Designing a minibinder against endoribonuclease YbeY

The target is endoribonuclease YbeY from Actinomycetota.

Target sequence: MTIEVSNESGIDVSEEELISVARFVIGKMDVNPAAELSMLLLDTAAMADLHMRWMDLPGPTDVMSFPMDELEPGGRPDAPEPGPSMLGDIVLCPEFAAKQAADAGHTLGQELALLTVHGVLHLLGYDHAEPDEEKEMFALQRELLEEWVADQVQAYHQDRQSQKDQRLLDKSRYFDELNHGDTP

Starting binder sequence: MRRERRRAFLEIYREAIRLYAPGYSEEYLEDLERRLEEAMDRGEDLLVVTLEAVAEAEEAAER

Every structure and binding outcome here is computed, and none comes from a measurement.

Trial 1. The binder's Arg5 forms a salt bridge with target Glu111, and its Leu51 rests against target Val153 and Tyr156. Do R5K and L51I improve, impair or maintain binding? Prediction: They likely maintain it, so the starting sequence remains the working design. Lys5 trades the bridge for contact with target Ala104, while Ile51 keeps its neighbours and adds a backbone hydrogen bond to target His157. Binder Ala55 loses target Arg160, so gains and losses may cancel.

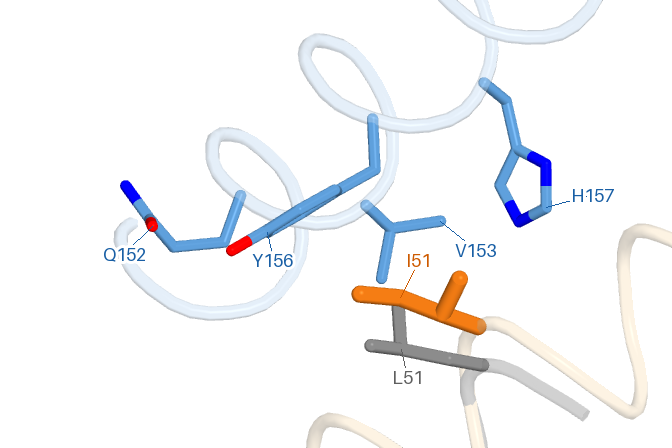
L51I is shown with target Gln152, Val153, Tyr156 and His157, with the old side chain gray, the new one orange and target residues blue. Here and below, any dashes link polar atoms that lie close in one sampled model; the discussion ignores those that don't recur across predictions.

Trial 2. In the binder's first helix, Ala16 meets target Glu146, Val149 and Ala150, and Tyr20 meets target Val153, Gln154 and His157. Do A16V and Y20L enhance affinity over the working design? Prediction: No, expected affinity is greatly diminished. The binder cannot be placed reliably on the target. Valine may crowd a tight space, or leucine may cover less surface than the aromatic ring.

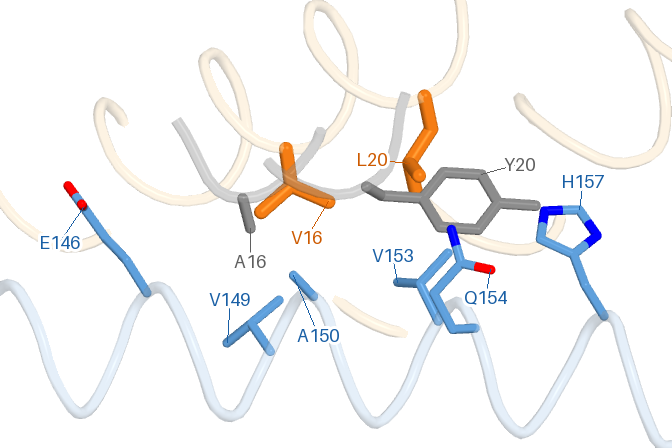
A16V and Y20L appear with target Glu146, Val149, Ala150, Val153, Gln154 and His157.

Trial 3. Binder Glu11 pairs with target Arg142, while Ala21, in a binder loop, has no stable partner. What is the net effect of E11R and A21M? Prediction: A net loss in modelled binding. Neither new residue holds a target contact. Reversing the charge removes the salt bridge and may repel the target arginine, though the loop mutation could also contribute.

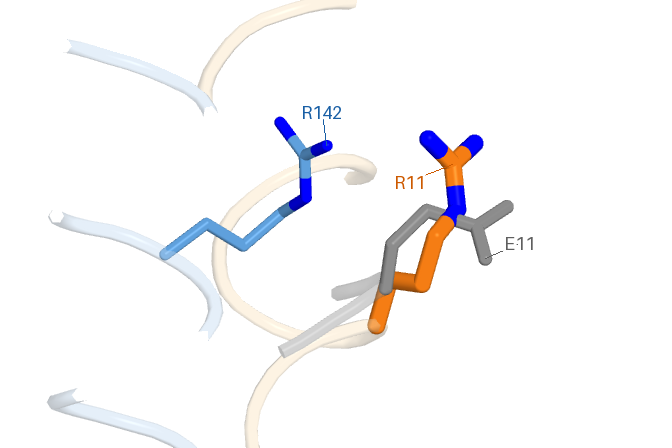
E11R is shown with target Arg142.

Trial 4. On the binder's first helix, Arg2 touches target Asp103 and Ala104, and Phe9 lies against target His106, Gln110 and Leu114. Do R2F and F9K improve, impair or maintain binding? Prediction: They likely impair it. Phe2 finds no lasting partner, Lys9 keeps only target His106, and binder Met40 loses target Gly105. A charged lysine may be a poor substitute for the nonpolar ring, but both mutations shed contacts.

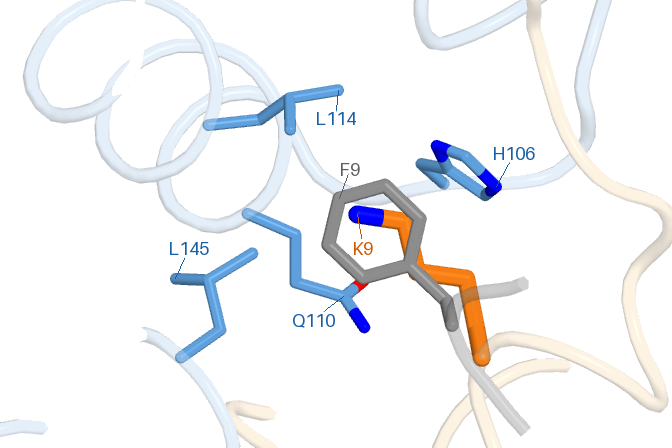
F9K appears with target His106, Gln110, Leu114 and Leu145.

Trial 5. Binder Leu19 lies along target Glu146 and Glu147. Glu58, in the binder's third helix, hydrogen-bonds to target His157 and forms a salt bridge with target Arg160. Do L19M and E58R enhance affinity? Prediction: No, computed affinity falls sharply. No dependable binding arrangement emerges. Placing a positive charge opposite the target arginine is a plausible cause, although it is not tested alone.

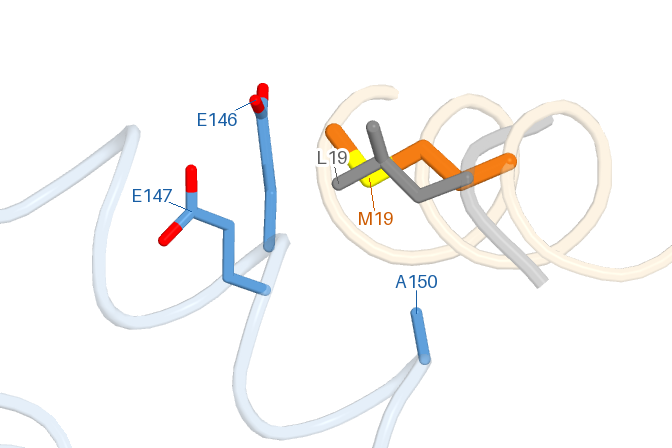
L19M is shown with target Glu146, Glu147 and Ala150.

Trial 6. The working design still has Arg5 paired with target Glu111, and Phe9 against target His106, Gln110 and Leu114. What is the net effect of R5W and F9H? Prediction: A net loss in expected binding. Trp5 reaches target Leu114, while His9 hydrogen-bonds to target His106 and touches target Gln110. Since trial 1 tolerates losing the same salt bridge, the more polar ring at position 9 or the bulky tryptophan seems the likelier problem.

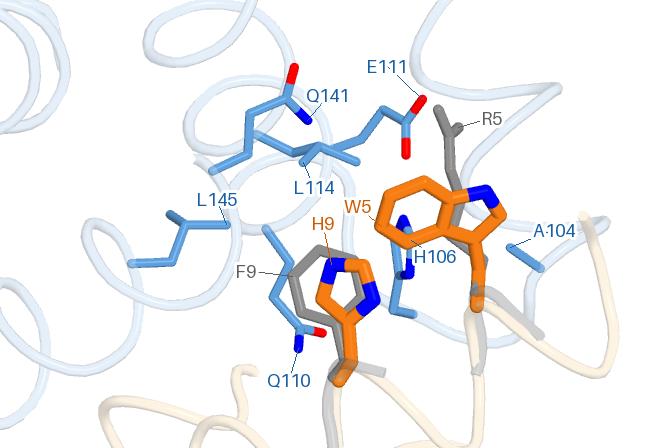
F9H and R5W appear with target residues including His106, Gln110, Glu111 and Leu114.

Trial 7. Binder Ile12 sits among target Arg142, Leu145 and Glu146, a helical turn from where Phe9 meets target His106, Gln110 and Leu114. Do F9K and I12Y improve, impair or maintain binding? Prediction: They likely impair it severely. The binder's position becomes uncertain. The loss exceeds that of trial 4, which also contains F9K, suggesting that tyrosine fits poorly at position 12.

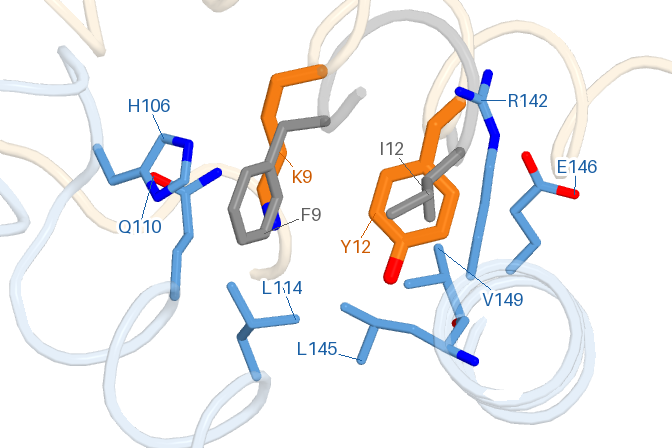
I12Y and F9K appear with target residues including His106, Gln110, Arg142 and Leu145.

Trial 8. Binder Tyr13 touches target Val149, and binder Glu58 engages target His157 and Arg160. Do Y13W and E58L enhance affinity? Prediction: No, modelled affinity is far lower. There is no trustworthy complex to inspect. Leucine cannot supply glutamate's hydrogen bond or salt bridge, and tryptophan may be too large, so either mutation could be responsible.

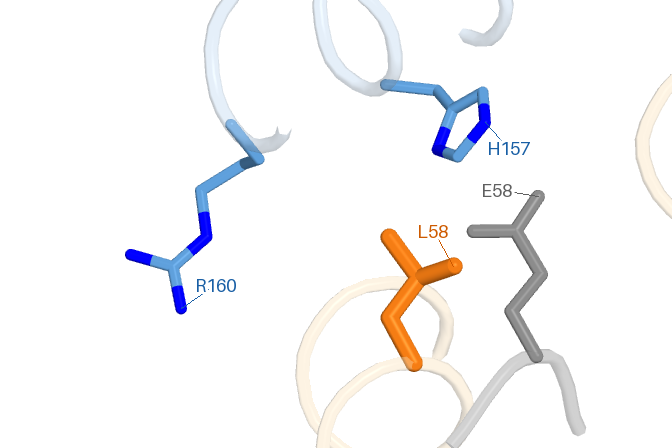
E58L is shown with target His157 and Arg160.

Trial 9. The binder's first helix presents Phe9 to target His106, Gln110 and Leu114, and Tyr13 to target Val149. What is the net effect of F9N and Y13M? Prediction: A large net loss in computed binding. The variant has no well-defined placement. Removing neighbouring aromatic rings, one in favour of a small polar amide, probably strips away useful nonpolar surface.

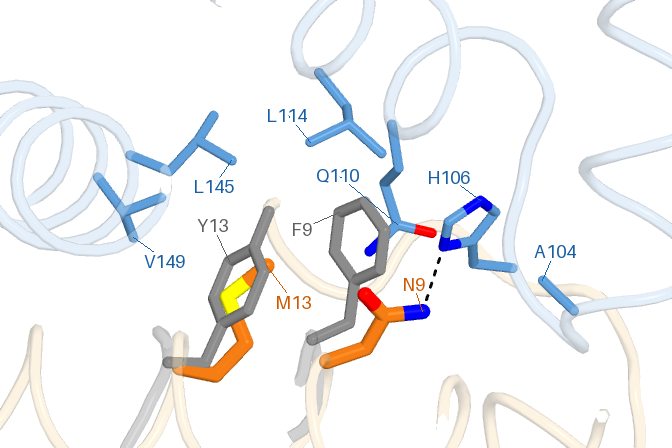
F9N and Y13M appear with target residues including His106, Gln110, Leu114 and Val149.

Trial 10. Binder Ile12 contacts target Arg142, Leu145 and Glu146, while binder Tyr20 covers target Val153, Gln154 and His157. Do I12N and Y20L improve, impair or maintain binding? Prediction: They likely impair it greatly. How the variant would dock is unresolved. Asparagine may be too polar for its site, and the heavy loss in trial 2 also casts suspicion on Y20L, though neither trial isolates it.

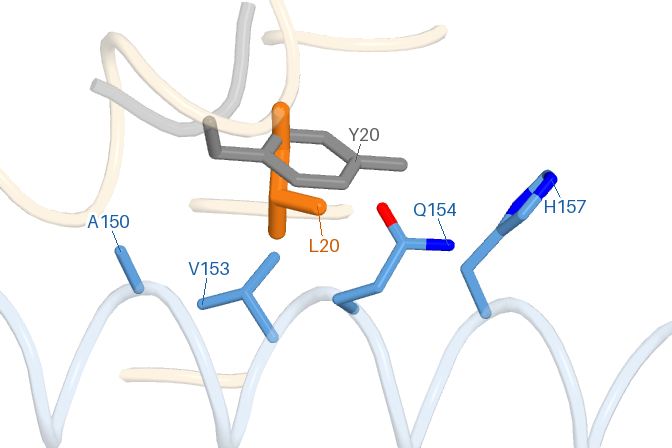
Y20L, overlaid on the working design's pose, appears with target Ala150, Val153, Gln154 and His157.

Trial 11. Met40, in the binder's second helix, touches Gly105 in a target loop, near where binder Phe9 meets target His106, Gln110 and Leu114. Do F9M and M40Q enhance affinity? Prediction: Yes, expected affinity is greatly enhanced, and both mutations enter the working design. Met9 keeps target His106 and Gln110. Gln40 hydrogen-bonds to the backbone of target Gly105, a residue that binder Arg6 now also touches. Flexible methionine may preserve nonpolar contact while glutamine satisfies an exposed backbone group, but their contributions cannot be separated.

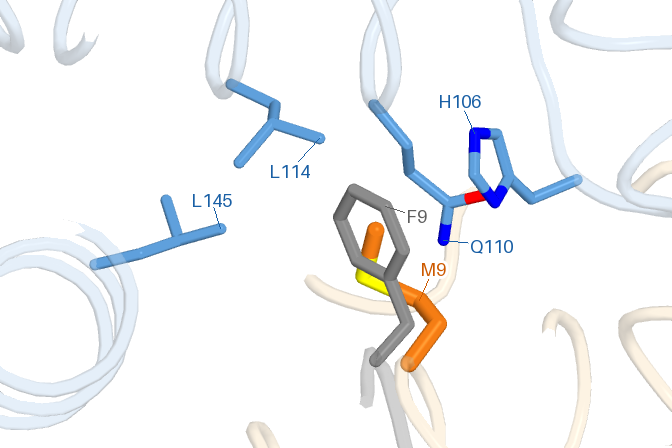
F9M is shown with target His106, Gln110, Leu114 and Leu145.

Trial 12. Binder Ala16 faces target Glu146, Val149 and Ala150, and Ala55, in the binder's third helix, touches target Arg160. What is the net effect of A16L and A55V? Prediction: A large net loss in modelled binding. No reliable bound arrangement remains. As with valine in trial 2, extra bulk at position 16 may hold the binder and target helices apart, though Val55 could interfere too.

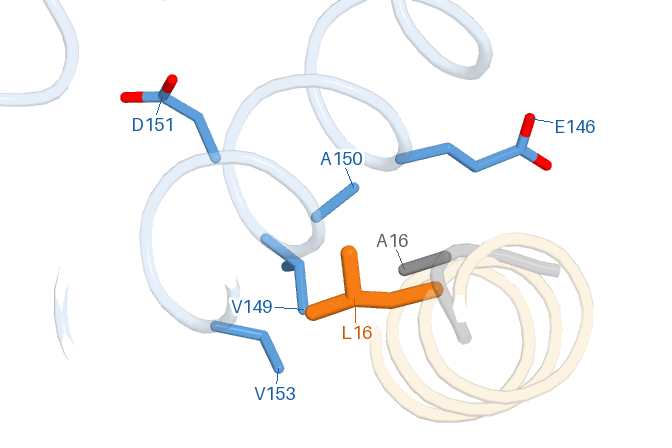
A16L, overlaid on the working design's pose, appears with target residues including Glu146, Val149 and Ala150.

Trial 13. Binder Arg2 now hydrogen-bonds to the backbone of target Ala102 and touches target Gly105. At the binder's other end, Glu62 pairs with target Lys164. Do R2H and E62T improve, impair or maintain binding? Prediction: They likely impair it. His2 touches only target Asp103, and Thr62 has no persistent contact. The shorter side chains probably lack the reach and charge to secure these edges of the interface.

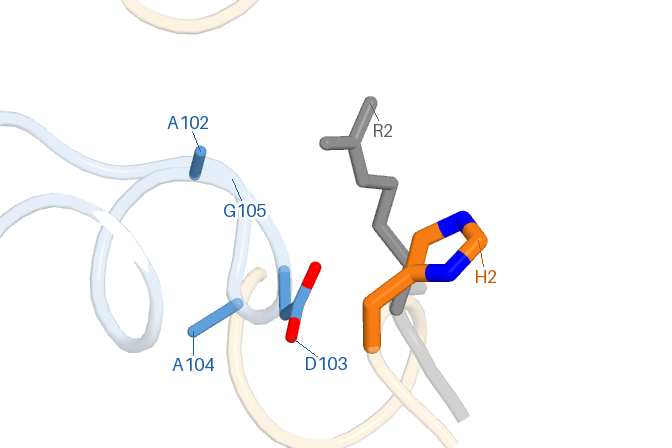
R2H is shown with target Ala102, Asp103, Ala104 and Gly105.

Trial 14. Binder Ala16 sits against target Glu146, Val149 and Ala150, while its neighbour Ile17 just grazes target Val153. Do A16G and I17L enhance affinity? Prediction: Yes, computed affinity is enhanced, and both mutations join the working design. Gly16 only skims alanine's former partners, and Leu17 brushes target Val149 and Val153. Elsewhere, binder Tyr20 gains target Ala150, and binder Gln40 touches target His106 and hydrogen-bonds to target Gln110. Removing a methyl group may let the binder settle closer, although Leu17 could also shift the fit.

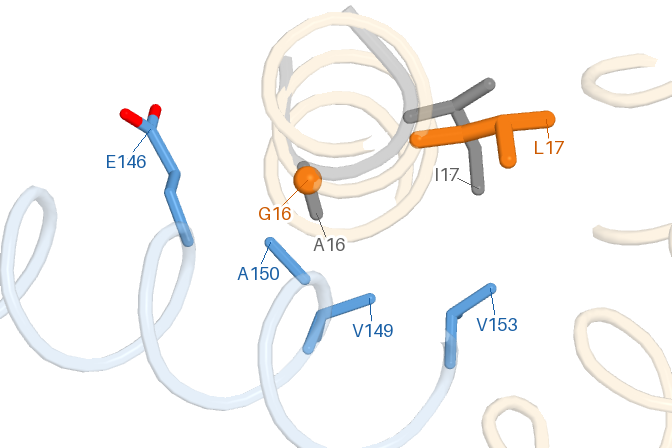
A16G and I17L appear with target Glu146, Val149, Ala150 and Val153.

Trial 15. Glu30, in the binder's second helix, has no regular target partner, while binder Leu51 contacts target Val153 and Tyr156. What is the net effect of E30R and L51M? Prediction: A net loss in expected binding. Met51 adds target Gln152 to those contacts, but hydrogen bonds vanish between binder Arg6 and the backbone of target Gly105, and between binder Gln40 and target Gln110. These losses may outweigh the gain, though the contacts do not reveal how either mutation causes them.

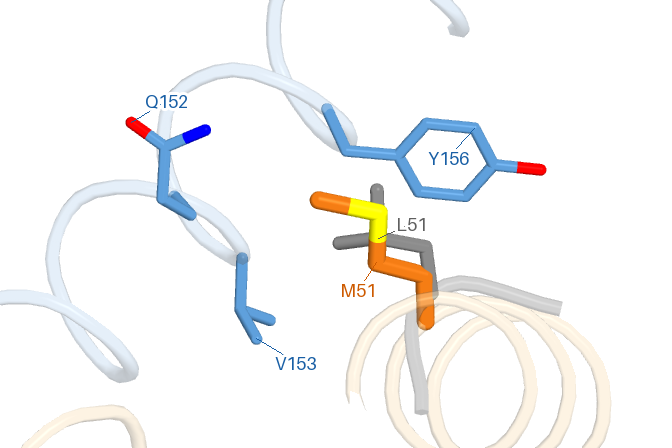
L51M is shown with target Gln152, Val153 and Tyr156.

The best design comes from trial 14. It carries F9M, A16G, I17L and M40Q, and is predicted to bind far better than the start, with a confidently modelled interface.

Final binder sequence: MRRERRRAMLEIYREGLRLYAPGYSEEYLEDLERRLEEAQDRGEDLLVVTLEAVAEAEEAAER

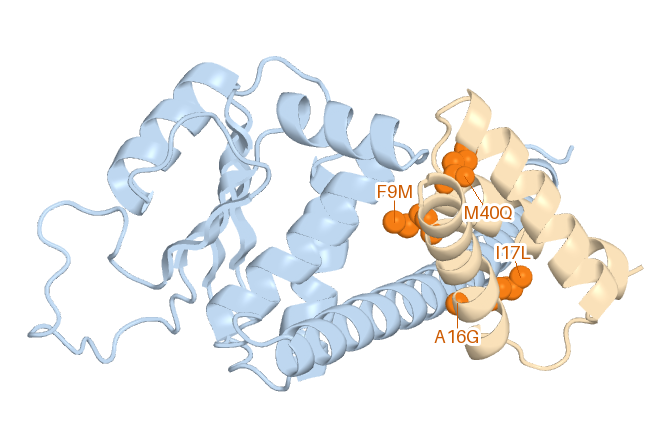
The final complex shows the target in pale blue and the binder in pale orange, with side chains that differ from the start as orange spheres.

Because the mutations come in pairs, the preferences of individual positions are inferences. Along the target helix spanning Arg142 to Lys164, the predictions favor a close, largely nonpolar fit from binder Ile12, Tyr13, Leu19, Tyr20, Leu47, Leu51 and Val54, with a tiny residue at position 16. Binder glutamates complement the target's positive charges: Glu11 pairs with target Arg142, Glu58 and Glu59 with target Arg160, and Glu62 with target Lys164. Around target Ala102 to Gln110, the favored binder offers a flexible nonpolar methionine at 9, a hydrogen-bonding glutamine at 40, and arginines at 2 and 6 that reach the target backbone.

The predictions argue against polar or charged residues at binder position 9, tyrosine or asparagine at 12, added bulk at 16, and replacing the tyrosines at 13 and 20. They also disfavor giving up the arginine at 2 or the negative charges at 11, 58 and 62.